User: The target is a winged helix-turn-helix transcriptional regulator from Bacillota: MQEKFYKQAMLFKAMADANRLLILEYLMDGERCACKILEQLPISQPTLSHHMKILCDCDLVSARKDGKWMHYSINNATFIQLNELLEGYLQKRDTKDDCAI

The starting design is a 93-residue minibinder: SNPLAYAAINGDPEAVTVEEALEEARRDLKGLEQEAATGIGLSDTADALEWTIDFLEKYIAYAKEKGESPKKIAELEEVVAKMKELLAEVRAQ

Backbone model:
Amino acid sequence: MQEKFYKQAMLFKAMADANRLLILEYLMDGERCACKILEQLPISQPTLSHHMKILCDCDLVSARKDGKWMHYSINNATFIQLNELLEGYLQKRDTKDDCAI
Amino acid sequence: SNPLAYAAINGDPEAVTVEEALEEARRDLKGLEQEAATGIGLSDTADALEWTIDFLEKYIAYAKEKGESPKKIAELEEVVAKMKELLAEVRAQ
């Protein structure tokens, strides 16, 4: 019943961090390995790993295993869902009450 | 590559040997110490420390169950203890 709203809230919580938004910005250029992300961010490996766990758990980011290497990319399907959610808040609801001022 | 990070993200302690975990845990501690010394993003540093400590404690329990070297396990426990000290220092700021 409330699972839909819980999942939506987790997406917004995952995006509510400056470093995670910066990671997403970097991933707009395509799939990146963790080492390349670390070259661009002034954070340690365990801090990056923590952020990537958060982003992957809510499906904002997809992880691909290549041996012992992790490659990360934006999950377009999740962003399409997020866009539809936001567009939904802009739509008027039909109502039979004509008493608007 | 970072086998410990891979194991932590995927919840797969089998993906990292005790030797790899020890070397990478030492590197991670050093990186977190340097990050903490900047005084910037300390909330993220604390969260990363909590998460890393939690995984390493689970990994140590796994390694003990598998009969891995007691000496290497003790060295890992020492790294975790230093991470806990760093976490307390970060939280005190």
């Amino acid at each position: 019943m409330q699972e839909k709203f819980y999942k939506q809230a987790m997406l917004f919580k995952a995006m509510a961090d400056a470093n995670r938004l910066l990671i997403l910005e970097y991933l707009m250029d395509g799939e990146r390995c963790a080492c390349k992300i670390l070259e661009q961010l002034p954070i340690s490996q365990p801090t990056l790993s923590h952020h990537m766990k958060i982003l992957c758990d809510c499906d904002l980011v997809s992880a691909r295993k290549d041996g012992k290497w992790m490659h990360y990319s934006i999950n377009n399907a999740t962003f399409i869902q997020l866009n539809e959610l936001l567009e939904g808040y802009l739509q008027k609801r039909d109502t039979k009450d004509d008493c608007a001022i | 590559s970072n086998p410990l990070a891979y194991a932590a993200i995927n919840g797969d302690p089998e993906a990292v040997t005790v030797e790899e975990a020890l070397e990478e845990a030492r590197r991670d501690l050093k990186g977190l110490e340097q990050e903490a010394a900047t005084g910037i993003g300390l909330s993220d540093t604390a969260d990363a420390l909590e998460w890393t400590i939690d995984f390493l404690e689970k990994y140590i329990a796994y390694a003990k169950e598998k009969g891995e070297s007691p000496k290497k396990i003790a060295e890992l426990e020492e790294v975790v203890a230093k991470m806990k000290e760093l976490l307390a220092e970060v939280r005190a700021q």

How does it sit on the target?

Reply: The structures and binding changes described here are all computed, not measured. In the binder's second helix, Asp28 and Leu32 lie against target Pro46, while Glu35 hydrogen-bonds to target Ser44 and Thr47. In the third helix, Asp44 hydrogen-bonds to target Asn19 and His51, and Trp51 rests on target Ser49, His50 and Lys53. Tyr6, in the first helix, meets the target's strands at Lys65 and Met70.

User: What does the binder replacement Glu35Asp do?

Reply: Predicted binding is much weaker. Glu35 bonds to the backbone and side chain of target Ser44 and to Thr47, whereas the aspartate design has no reliable placement. The charge is unchanged, so the shorter side chain probably cannot reach these partners.

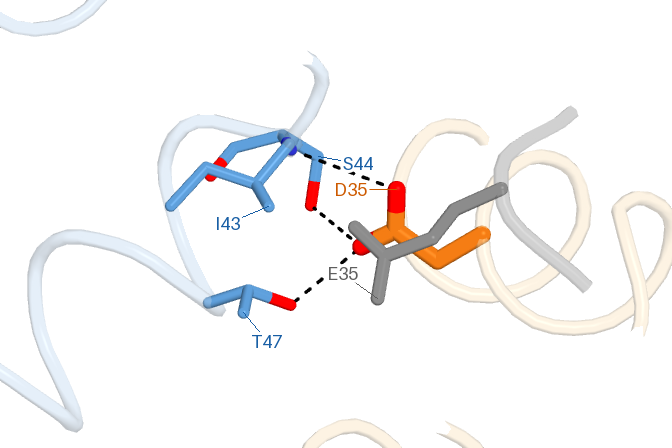
Glu35Asp, with the old side chain gray, the new one orange, and target Ile43, Ser44 and Thr47 blue. These views use one predicted model apiece and draw its polar contacts as dashes; the description keeps to bonds found in a majority of the models.

User: What about Asn10Val, Glu35Tyr and Ala48Val together?

Reply: This design is far less likely to bind, by the model, and its position on the target is uncertain. Originally, Asn10 in the first helix grazes target Met70, and Ala48 in the third sits against target Thr47. Losing the Glu35 hydrogen bonds is a plausible cause, though either valine may contribute.

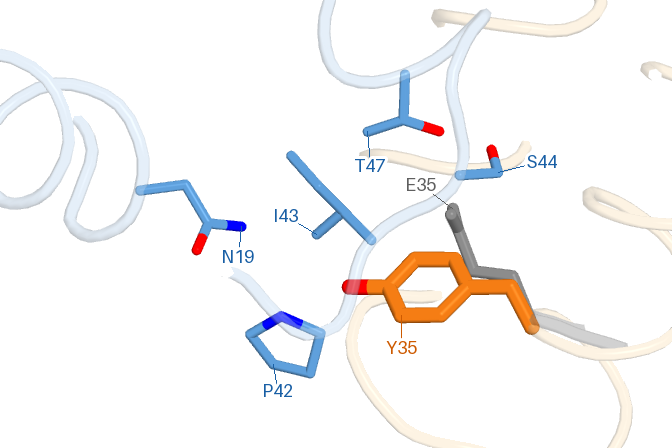
Glu35Tyr, overlaid on the earlier design's pose, with target Asn19, Pro42, Ile43, Ser44 and Thr47.

User: And Gly31Glu with Asp44Glu?

Reply: The pair is predicted to be helpful. In the second helix, Gly31 only brushes target Ser44, but Glu31 hydrogen-bonds to the backbone of target Gln45 and lies against Pro46. Binder Glu44 keeps the bonds to target Asn19 and His51 and adds contact with Thr47, still near the like-charged Asp17.

Among other shifts, binder Asn2 leaves target Gln45 for a backbone hydrogen bond with Lys68, and binder Ile9 moves from target Ser49 to Lys53 and Cys56. Neither replacement can be credited alone. Both enter the parent sequence, on which further designs are built.

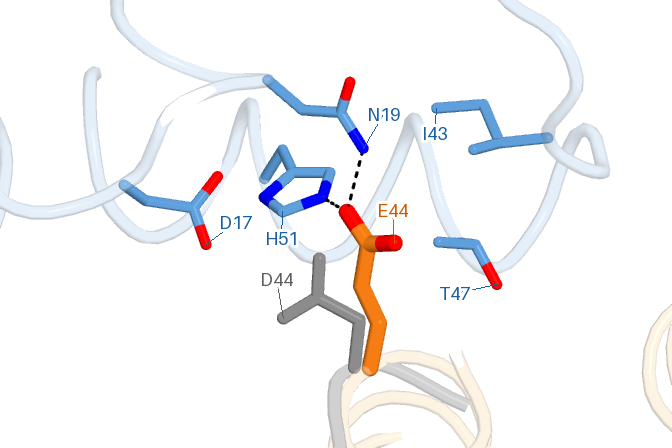
Asp44Glu with target Asp17, Asn19, Ile43, Thr47 and His51.

User: How does Asp28Trp fare?

Reply: It is expected to enhance affinity. Aspartate touches target Pro46, while tryptophan covers both Pro46 and Ser49, although binder Ile9 loses target Cys56. A broad aromatic ring probably suits the nonpolar proline better than a carboxylate does. Trp28 joins the parent sequence.

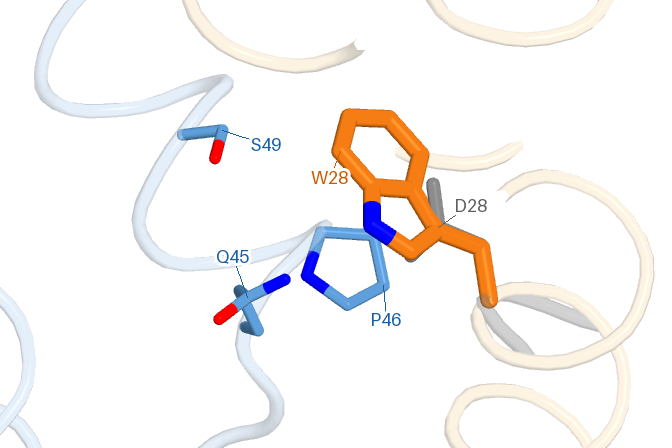
Asp28Trp with target Gln45, Pro46 and Ser49.

User: What happens with Ser69Asp?

Reply: Predicted binding is about the same. Neither residue at this loop position makes lasting contact with the target, and the parent sequence keeps serine.

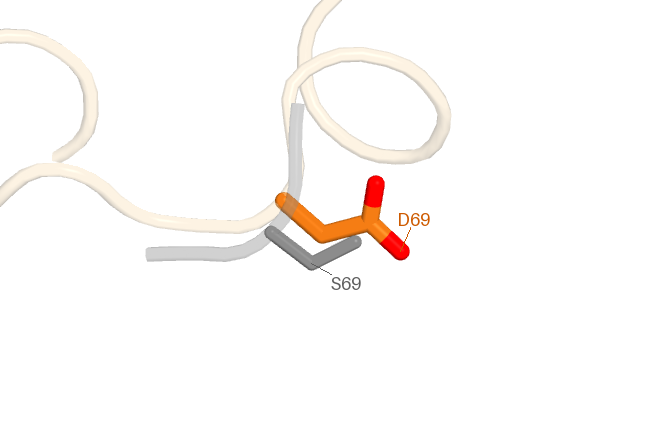
Ser69Asp, with no target residue near enough to draw.

User: And Val18Leu?

Reply: It is predicted to be harmless, but brings no gain and is not kept. This second-helix position has no consistent target contact with either side chain.

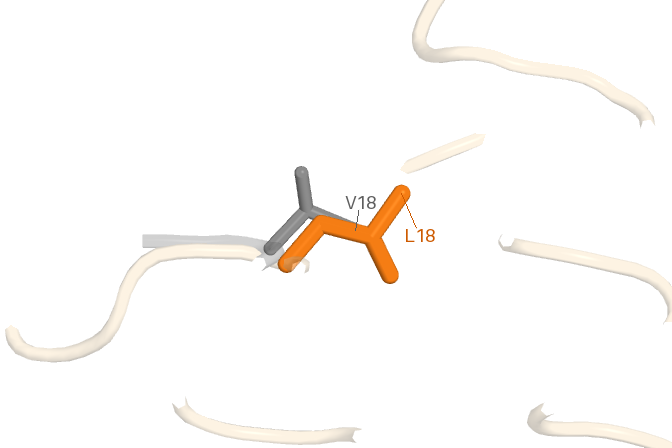
Val18Leu, with no target residue close by.

User: What of Trp28Leu, Thr45His and Asp47Val?

Reply: Together they are computed to be highly unfavorable, with no dependable bound arrangement. In the parent sequence, Trp28 covers target Pro46 and Ser49, while third-helix Thr45 and Asp47 skim target Thr47 and His50, respectively. Losing the large ring may matter, as may crowding by histidine, but the effects cannot be separated.

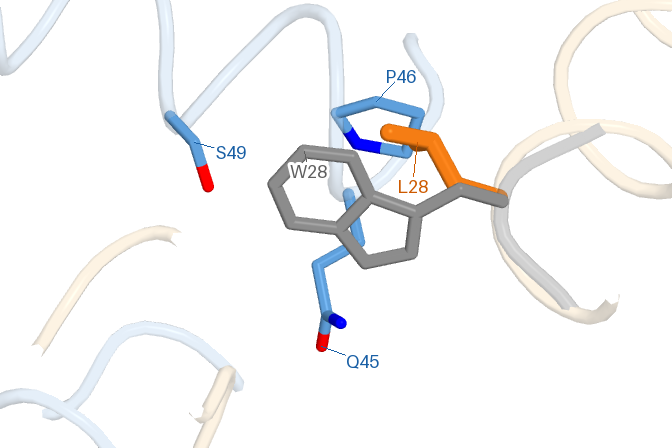
Trp28Leu, overlaid on the earlier design's pose, with target Gln45, Pro46 and Ser49.

User: What does Val16Ile do?

Reply: Predicted binding is stronger, and Ile16 enters the parent sequence. Neither side chain in this loop steadily touches the target, so the contacts do not explain the gain.

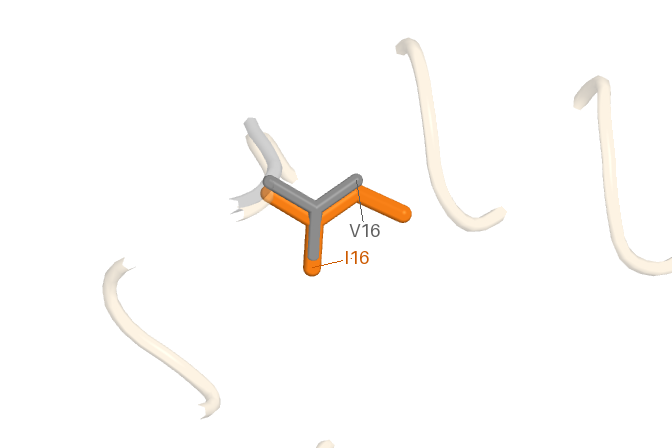
Val16Ile, with no target residue within drawing range.

User: How about Arg27Gln?

Reply: Expected affinity is essentially unchanged. Neither residue at this second-helix site engages the target. Elsewhere, binder Asn2 trades a hydrogen bond with target Gln45 for one with the Lys68 backbone, among other shifts with no apparent net benefit. Arg27 stays.

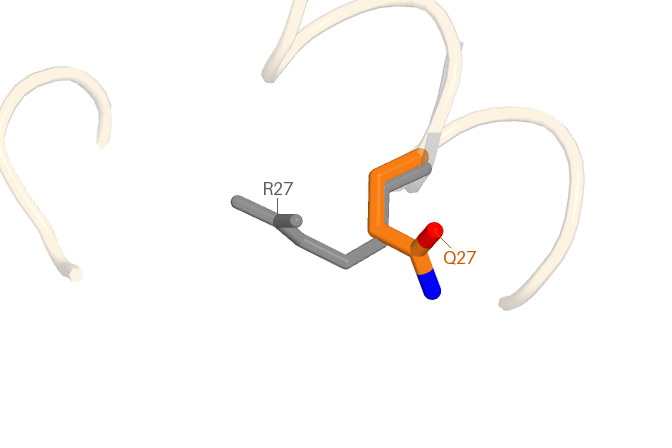
Arg27Gln, with no target residue nearby.

User: And Thr52Ile?

Reply: The replacement is computed to be neutral and is not adopted. Thr52, in the third helix, makes only glancing contact with target Pro46, and isoleucine makes no steady contact, so little seems to be at stake.

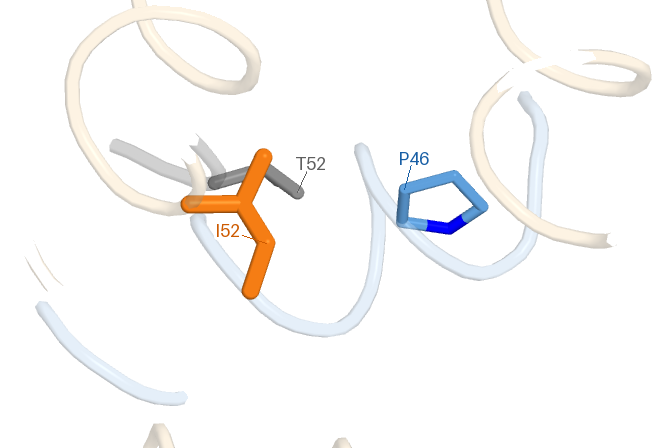
Thr52Ile with target Pro46.

User: What about Ser1Val with Glu35Phe?

Reply: They are expected to reduce affinity sharply. Val1, at the binder's tip, touches target Lys68 as serine does. Phe35 lies against target Pro42, Ile43 and Ser44 but cannot make glutamate's hydrogen bonds to Ser44 and Thr47. Given Glu35Asp, that loss is the likelier cause, although this design does not isolate it.

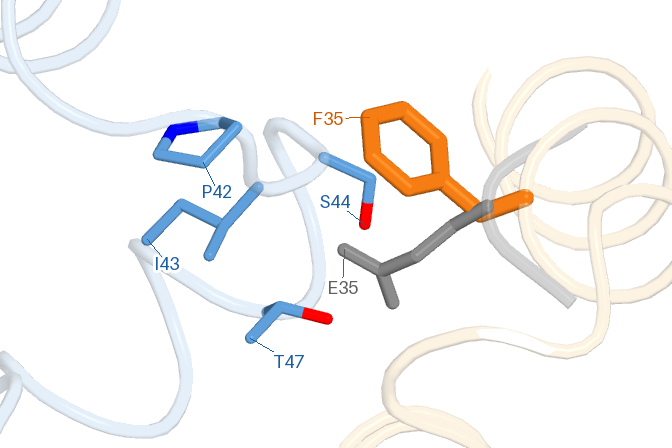
Glu35Phe with target Pro42, Ile43, Ser44 and Thr47.

User: And Ser1Arg with Tyr6Glu?

Reply: This pair is predicted to be very harmful. Arg1 gains a backbone-to-backbone hydrogen bond with target Lys68, and Glu6 still touches target Lys65 and Met70 while adding a salt bridge to that lysine. These contacts do not account for the drop. Perhaps tyrosine's ring suits the methionine and the lysine's hydrocarbon stem better, but either replacement could be responsible.

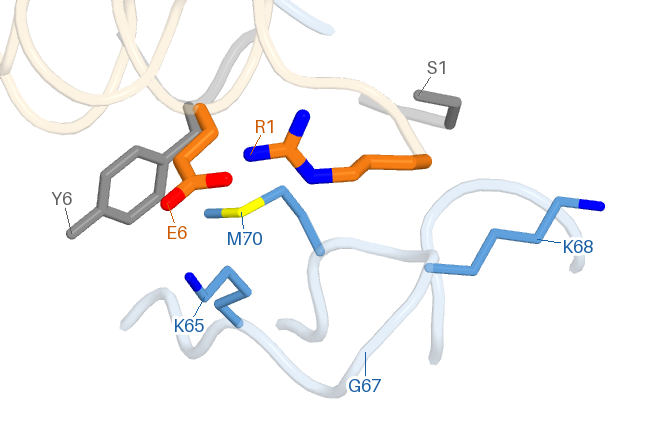
Tyr6Glu and Ser1Arg with target Lys65, Gly67, Lys68 and Met70.

User: How do Pro3Ala, Thr52Ile and Lys82Gly fare together?

Reply: The design is more likely to bind, by the model, and becomes the parent sequence. These positions, in the first, third and fourth helices, have no firm target contact before or after, though binder Asn2 gains contact with target Trp69. Thr52Ile is neutral alone, which points to the other replacements or the combination, but the mechanism is unclear.

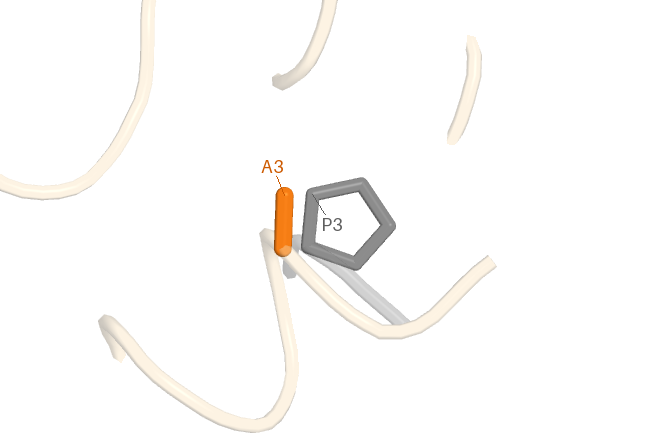
Pro3Ala, with no target residue close enough to show.

User: What does Glu44Asn do?

Reply: Predicted binding hardly changes. Asparagine keeps the hydrogen bonds to target Asn19 and His51 and replaces the like-charge pairing with Asp17 with another hydrogen bond. The lack of gain suggests that the repulsion costs little. Glu44 remains.

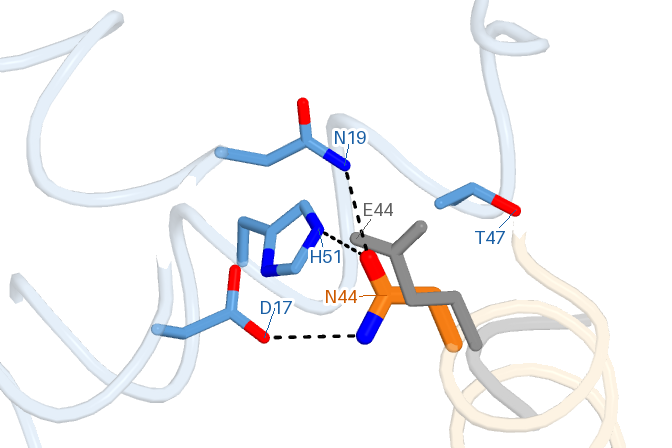
Glu44Asn with target Asp17, Asn19, Thr47 and His51.

User: And Glu44His?

Reply: It is predicted to be harmless, without being an improvement. Histidine bonds to target Asp17 and still rests on His51, but loses the bonds to Asn19 and His51. These changes may offset each other, and the parent sequence stands.

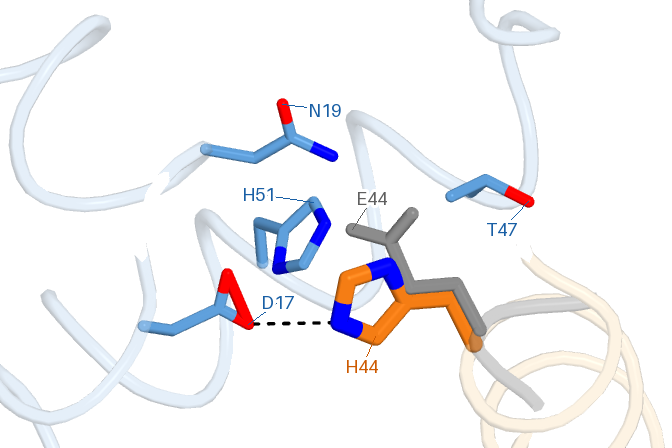
Glu44His with target Asp17, Asn19, Thr47 and His51.

User: What about Trp28Phe?

Reply: It is computed to be unfavorable. Phenylalanine keeps target Pro46 and picks up Gln45, but loses Ser49. Aromatic character alone seems insufficient, with tryptophan's larger ring probably spanning this patch better.

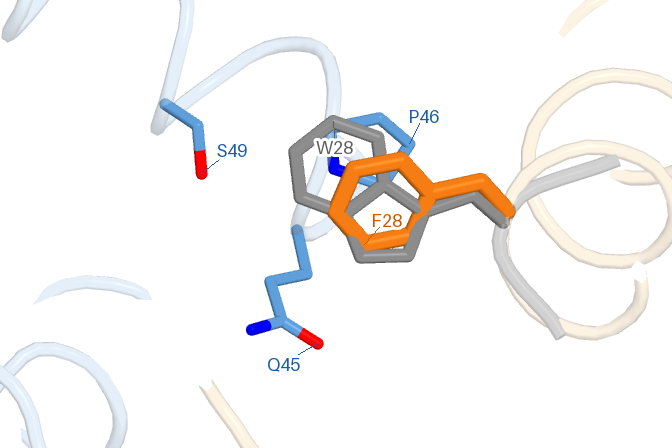
Trp28Phe with target Gln45, Pro46 and Ser49.

User: Which design is best overall, and what does this target want?

Reply: The best carries Pro3Ala, Val16Ile, Asp28Trp, Gly31Glu, Asp44Glu, Thr52Ile and Lys82Gly. Its interface is confidently modelled, and predicted binding is much stronger than at the start. Its sequence is: SNALAYAAINGDPEAITVEEALEEARRWLKELEQEAATGIGLSETADALEWIIDFLEKYIAYAKEKGESPKKIAELEEVVAGMKELLAEVRAQ

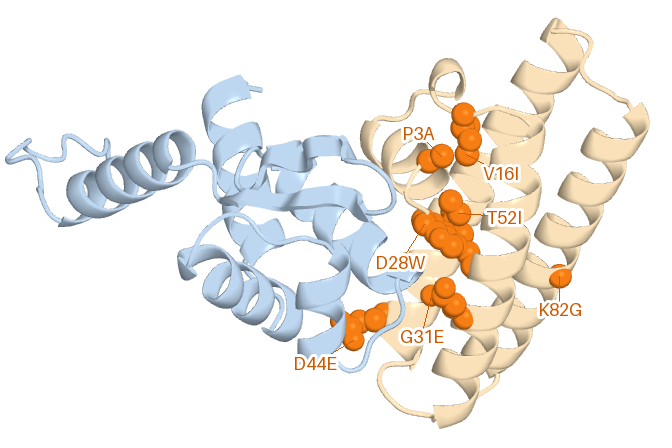
The final complex, with the target pale blue, the binder pale orange, and side chains that differ from the start as orange spheres.

The predictions favor a binder that grips the target from Ser44 to Ser49. They call for glutamate at binder position 35 to hydrogen-bond with target Ser44 and Thr47, and tryptophan at 28 to cover target Pro46 and Ser49. Binder Glu31 and Leu32 also meet that proline, and binder Trp51 lies farther along the same target helix, though none of these is tested alone. Position 44 accepts glutamate, asparagine or histidine, polar side chains that bond near target His51. On the target's strands, the favored design keeps binder Tyr6 against Lys65 and Met70.

The predictions argue against shortening Glu35 or shrinking Trp28 and, from combined replacements only, against an aromatic residue at 35 or pairing Arg1 with Glu6.